# A minibinder against a Parcubacteria lysozyme

The target is lysozyme from Parcubacteria group bacterium ADurb.Bin216.

Target sequence: MSFREINKEGLGIIKTYEGLELERYKCPGGVWTIGYGNTSNAMKFRKITKEQAEDFLQEDLHEVYRYLSLITRNIPLNGNQWSALVSFVFNIGIGAFINSTMLRKLKALDYEGASREFGKWVYSKGKKLDGLIKRREAERSLFLKEEVTDGKE

Starting binder sequence: MARYRRYSPRLQRLHDQFARAYDRMEARSEDGDFSEEEADELESLLKRIAKLYRDEESDEEEPQQ

Structure prediction before any mutation:
């Protein structure tokens, strides 16, 4: 199976803002969570190893890769834009993303307009969360970051 | 952080169906492109996922945008 993978900066955003917890906990959004923001295994395992957390993260990423690959198949995205969207969808879920203004703007190739949509996604249960604000700023910054494409890194 | 999505059994079955279909179709693809019929099938599954997701969110609380 061949997927376009999230780059190091995007993965860093996920790991920074999801954090790593080897025992299940209730996230600020009220959902049982384990590892790097994993919800599908939080009710199956009370405690996991670091290696399991990495495996669960890769499983969650692969789910996002499938959805985004299909949804954006006709939308040119550079590696930074792709990675920002993977981090974003990883966090908000594919259901919310499918119906978002951001996706409509991406389909119209309005990248600047799409970039402004990140900052709207800062609420959980009616409360604006500082952690979400910071995460959306990091994701937008990555989305707007110029790709280094000619070997001058 | 952000709201996490724990899948209901119905929603989980649709996600599994999507993943299996996607992986089967990609494995047969020579250039990584889906045929029009394959893309339509995946889009149909995705629309069903989106609808069920919205329906289940409505049953608890109205989402914020």
């Amino acid at each position: 199976m061949s997927f376009r993978e999230i780059n190091k900066e995007g993965l860093g955003i996920i790991k920074t803002y999801e954090g790593l917890e080897l025992e299940r906990y209730k996230c600020p959004g009220g959902v049982w969570t384990i590892g790097y923001g994993n919800t599908s295994n939080a009710m199956k395992f009370r405690k996991i190893t670091k290696e399991q957390a990495e495996d669960f993260l890769q499983e969650d990423l692969h789910e996002v890769y499938r959805y985004l690959s299909l949804i954006t198949r006709n939308i040119p995205l550079n590696g930074n834009q792709w990675s920002a969207l993977v981090s974003f969808v990883f966090n908000i879920g594919i259901g919310a993303f499918i119906n978002s203004t951001m996706l409509r703007k991406l389909k119209a190739l309005d990248y600047e307009g799409a970039s402004r949509e990140f900052g709207k996604w800062v609420y959980s249960k009616g409360k604006k969360l500082d952690g979400l604000i910071k995460r959306r700023e990091a994701e937008r910054s990555l989305f707007l970051k110029e790709e280094v494409t000619d070997g001058k890194e | 952080m952000a709201r996490y999505r724990r899948y209901s059994p119905r929603l989980q079955r649709l996600h599994d169906q999507f993943a299996r279909a996607y992986d089967r179709m990609e494995a047969r693809s020579e250039d990584g492109d889906f045929s029009e019929e394959e893309a339509d099938e995946l889009e149909s599954l995705l629309k069903r996922i989106a609808k069920l997701y919205r329906d289940e969110e409505s049953d608890e609380e109205e989402p914020q945008q």

All structures and binding changes here are computed predictions, not lab measurements.

## The binder's first helix and N-terminal loop

Step 1 is R6→L + Y22→W, which on a quick pass seems neutral for predicted binding, so neither mutation is kept. Binder L6 rests against target V31, as the arginine does. In the first helix, W22 keeps the tyrosine's contacts with target F3 and R66 and adds target M1. The pose shifts and binder D23 loses its salt bridge to R66, so gains and losses may cancel.

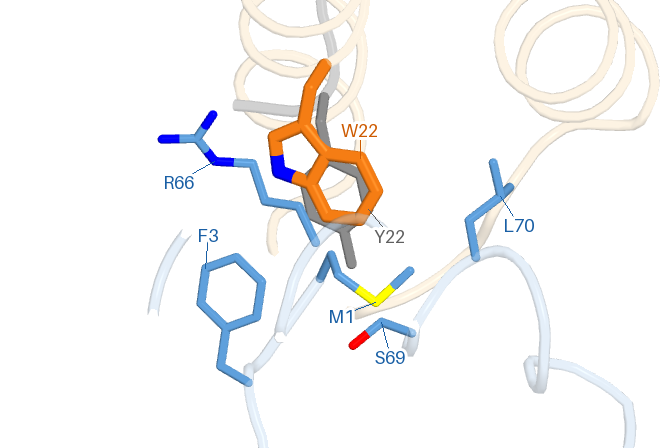
Y22→W near target M1, F3 and R66, with the old side chain gray, the new one orange and target residues blue. The close-ups each come from a single predicted structure, whose polar contacts are dashed; the description keeps to bonds found in a majority of the models.

With A2→K + E43→Q in step 2, predicted binding holds steady, and the starting design stays. Binder A2 only grazes target N91, whereas K2 lies against target E18 and Y25 and hydrogen-bonds to the E18 backbone. In the second helix, the uncharged Q43 trades a salt bridge with target R73 for contact with target L70.

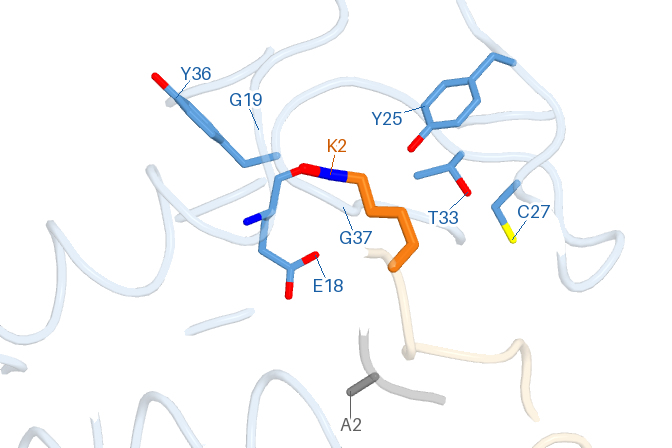
A2→K near target E18 and Y25, with the old binder laid onto the new pose.

Step 3 brings F18→H + E61→R, and the modelled complex weakens sharply, so both are dropped. Binder F18 sits against target R66, Y67 and L70, while E61, in the C-terminal tail, only brushes target K125. The variant has no reliable pose to inspect. Putting polar histidine on a largely hydrophobic patch is the likelier cause, though the mutations are not separated.

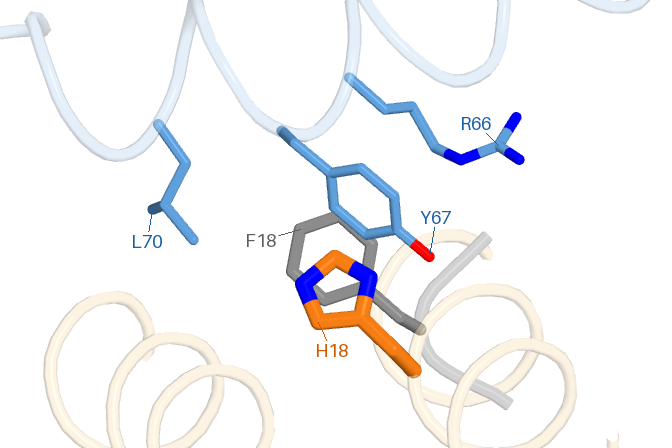
F18→H with target R66, Y67 and L70.

In step 4, Y7→E + L42→I weakens predicted binding and is discarded. Binder Y7 hydrogen-bonds to target E63, but E7 finds no lasting partner, perhaps because the two acids repel. Binder I42 still meets target L70, although its β-branched shape may suit the second helix less well than leucine.

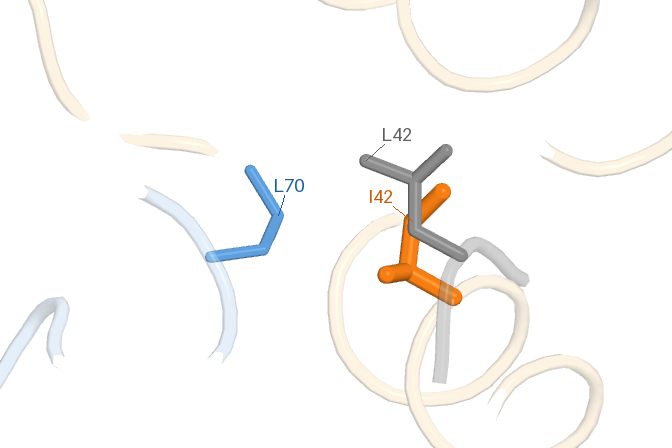
L42→I beside target L70.

Step 5, R3→Y, seems to make little difference to predicted binding and is not kept. Binder R3 hardly reaches target N91, whereas the tyrosine settles against target S124, L129 and L132. A ring suits those leucines, but the added contact brings no clear benefit.

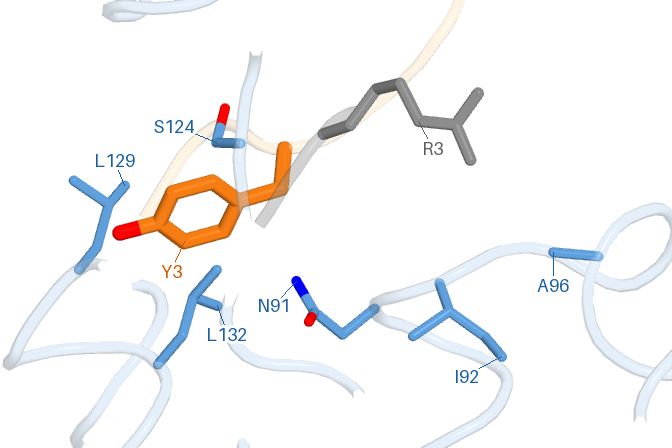
R3→Y with target N91, S124, L129 and L132.

With H15→Y + Y22→F in step 6, computed binding stays level, and the starting design remains the best design so far. Binder Y15 gives up the histidine's hydrogen bonds to target E63 and Y67, lying instead against Y67 and I94. Binder F22 covers target M1, F3 and R66, suggesting that the tyrosine hydroxyl is dispensable. As the pose shifts, binder E26 gains a salt bridge to R66, while binder F18 and A19 lose touch with it.

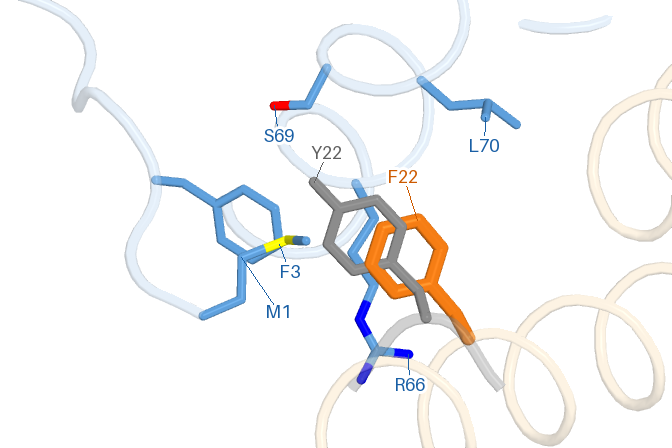
Y22→F near target M1, F3 and R66.

## The second helix and the loops

Step 7 introduces D31→G + R54→K, and the modelled complex strengthens, making this the best design so far. Binder D31, in the loop between the helices, has no stable target contact, and G31 just skims target S2. In the second helix, K54 loses the arginine's hydrogen bond to target N99 and touches it only lightly. These contacts do not explain the gain, though glycine may let the loop turn more easily.

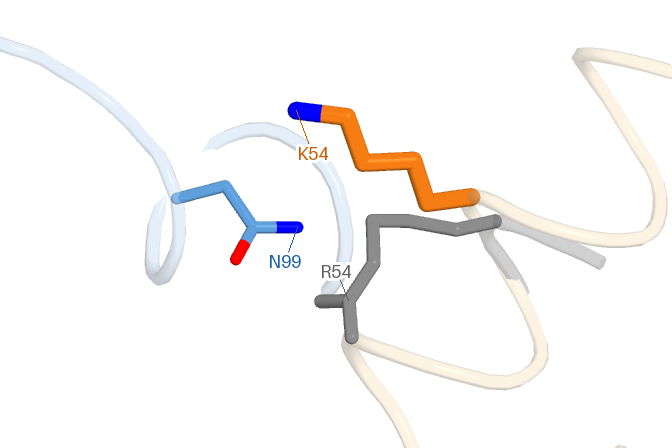
R54→K beside target N99.

In step 8, A39→E strengthens predicted binding and joins the best design so far. Binder A39 scarcely reaches target L70 and R73. The longer glutamate contacts target M1 and R73 and forms a salt bridge with R73, which binder E43 also engages. The mutation comes alone, so the gain is its own, probably from pairing an acid with that arginine.

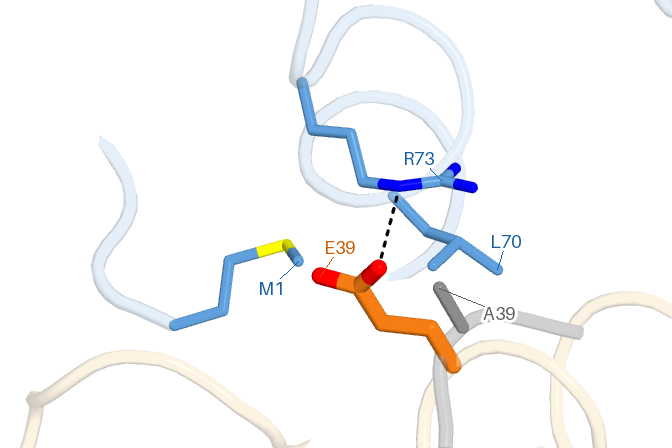
A39→E with target M1, L70 and R73.

Step 9, Y4→D + E41→R, seems to hurt predicted binding and is set aside. Binder position 4 makes only glancing contacts, with target V31 as tyrosine and with C27 and V31 as aspartate. Position 41 has no steady partner either way. Elsewhere, binder R3 gains a salt bridge to target D60, but the hydrogen bonds from binder Y7 to target E63 and from binder G32 to the target M1 backbone disappear. The cost may therefore be indirect.

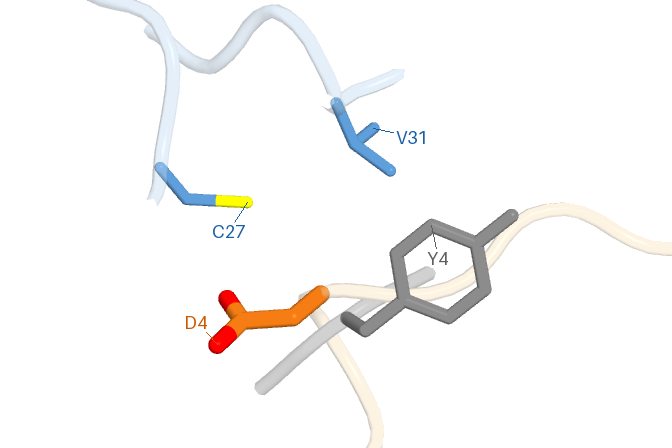
Y4→D near target C27 and V31.

With R3→K in step 10, predicted binding is about the same, and the arginine stays. Binder R3 lightly touches target E18 and the stretch from F90 to G93, while lysine holds no contact. Together with step 5, this suggests that little depends on this side chain.

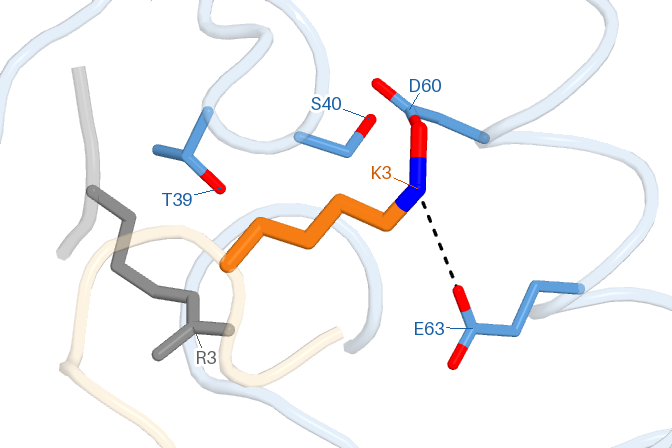
R3→K near target T39, D60 and E63, with the old binder laid onto the new pose.

## The surface around target R66 and Y67

Step 11 makes Y22→Q + E62→N, and the modelled complex weakens greatly, so neither is retained. Binder Y22 lies against target R66 and hydrogen-bonds to the target M1 backbone. Q22 keeps the R66 contact and hydrogen-bonds there instead, but the pose shifts, breaking the M1 backbone bonds of binder E26 and G32. Tail position 62 stays clear of the target, so the missing ring is the likelier cause.

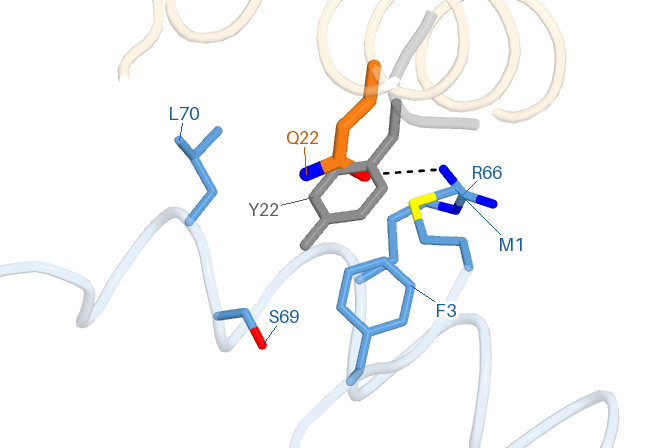
Y22→Q near target M1, F3 and R66.

In step 12, F18→Q + P63→A greatly weakens predicted binding and is dropped. Of the phenylalanine's target partners, R66, Y67 and L70, glutamine keeps only Y67. Binder A19 and D23 also lose R66, while tail position 63 has no steady contact before or after. As in step 3, the result suggests that this patch needs a large nonpolar side chain.

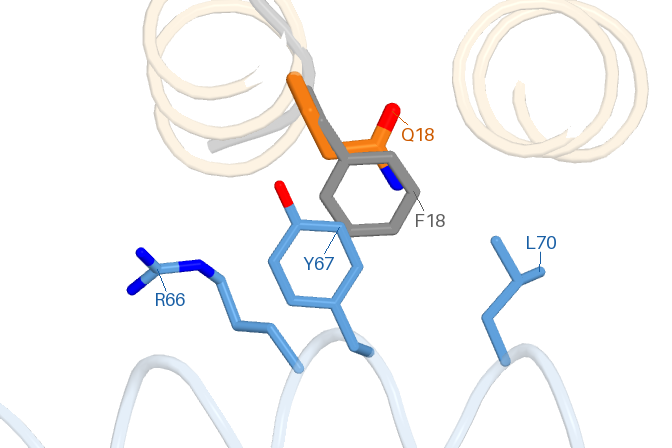
F18→Q with target R66, Y67 and L70.

Step 13, Y22→M + K54→F, seems to hurt predicted binding and is not carried forward. Binder M22 still meets target R66 but lacks the hydrogen bond to target M1. Binder F54 merely grazes target N99, against which the lysine now rests. Either mutation could be responsible, but variants with a ring at position 22 have held level and those without have not. A flat face may fit better against the arginine.

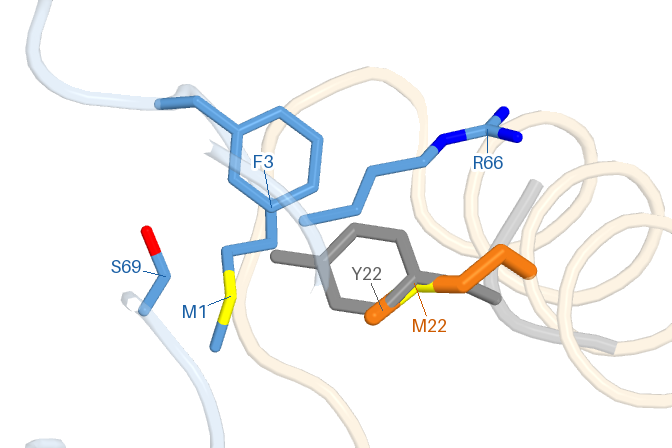
Y22→M near target M1, F3 and R66.

With H15→Y + K47→Y in step 14, predicted binding improves, and both enter the best design so far. Binder Y15 exchanges a hydrogen bond to target Y67 for contact with target I94, while still lying against Y67. In the second helix, K47 has no stable partner, but Y47 covers target I71 and I98 and hydrogen-bonds to target K107. Tyrosine suits such a hydrophobic patch with a polar edge. The pose shifts, and binder E26 gains a salt bridge to target R66. The neutral step 6, which also has H15→Y, hints that Y47 matters more, but neither mutation is tested alone.

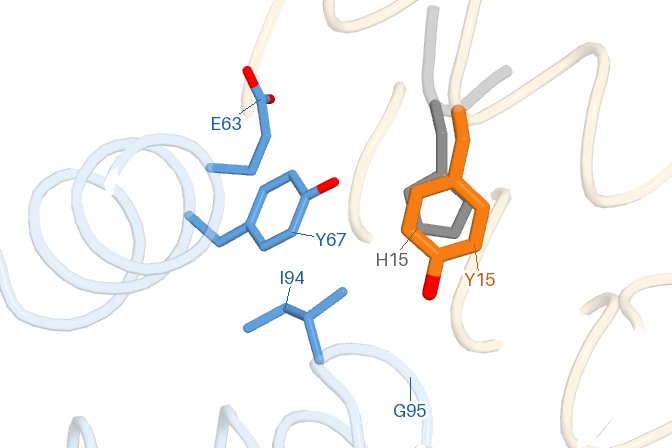
H15→Y with target E63, Y67 and I94.

## The interface edges

Step 15 swaps R6→K, and the modelled complex holds together as before, so the arginine stays. Binder K6 sits more closely against target V31, and binder Q64 picks up target Y123. As with leucine in step 1, this loop position seems tolerant.

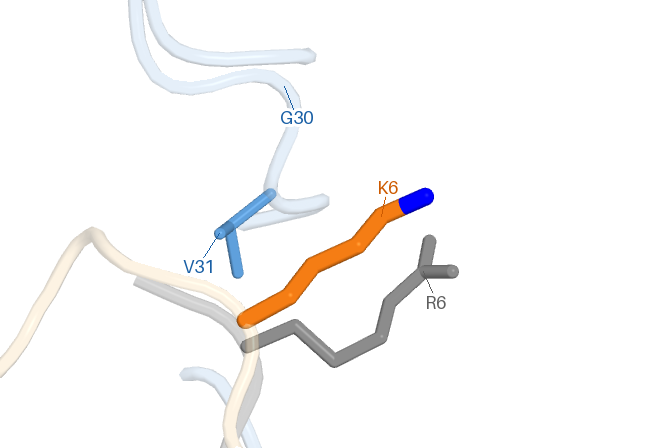
R6→K beside target G30 and V31.

In step 16, Y22→F + Q64→L leaves predicted binding essentially unchanged and is not kept. The pose shifts, but binder F22 retains target F3 and R66 and adds target M1, while tail position 64 has no lasting contact as either residue. Again the ring appears to matter more than its hydroxyl.

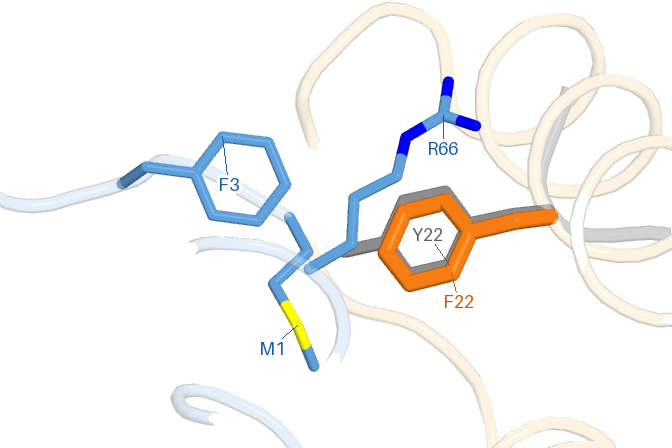
Y22→F with target M1, F3 and R66.

Step 17, E43→D, seems to hurt predicted binding badly, so the glutamate stays. Binder D43 still forms the salt bridge to target R73, but the pose moves. Binder E26 loses its salt bridge to target R66, binder E39 leaves target L70, and binder Y47 leaves target I71. The shorter side chain may pull the binder out of place to reach R73, and aspartate is also less suited to helices. Glutamine, tolerated on the starting design in step 2, keeps the length without the charge, so reach may matter more than charge.

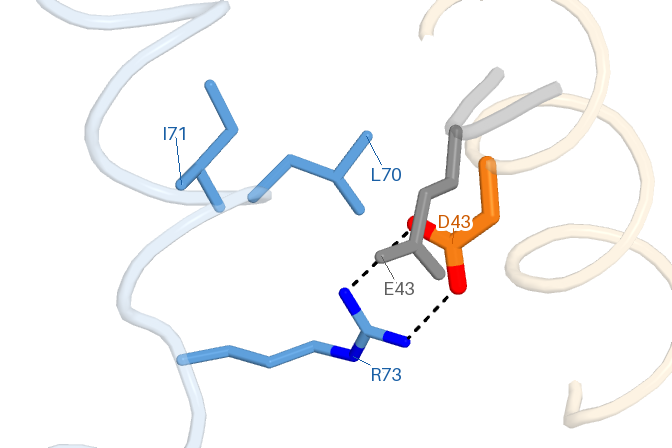
E43→D with target L70, I71 and R73.

## What the target wants from a binder

The best design overall comes from step 14. It carries H15→Y + D31→G + A39→E + K47→Y + R54→K and is predicted to bind far better than the starting design, with a confidently modelled interface.

Final binder sequence: MARYRRYSPRLQRLYDQFARAYDRMEARSEGGDFSEEEEDELESLLYRIAKLYKDEESDEEEPQQ

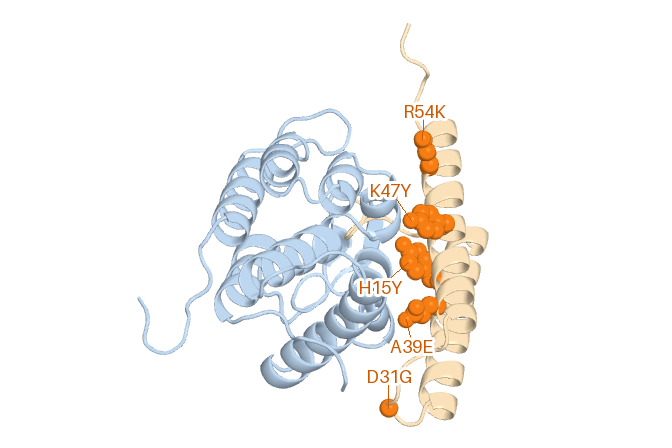
The final complex, with the target pale blue, the binder pale orange and side chains that differ from the start as orange spheres.

The predictions favor two helices that cover the target's hydrophobic surface, with acids meeting the arginines at its rim. On the first helix, they favor phenylalanine at binder position 18, against target Y67 and L70, and an aromatic ring at 22, against target F3 and R66. Tyrosine fits at 15, beside target Y67 and I94, and binder D23 and E26 pair with R66.

On the second helix, they favor glutamate at binder positions 39 and 43, facing target R73, and tyrosine at 47, over target I71 and I98. Binder L42 and L46 fill in around target L70, while binder A50 and Y53 lie by target G95, though of these only L42 is varied. Binder G31 and K54 are favored as a pair, for reasons the contacts leave open.

The predictions argue against aspartate at binder position 43 and, less directly because those mutations come in pairs, against polar residues at 18 and nonaromatic ones at 22. Acids at 4 and 7 also appear only in designs with weaker predicted binding. Extra contacts from binder positions 2, 3 and 6 bring no clear predicted gain, even though R3 forms a salt bridge with target D60 in the final model.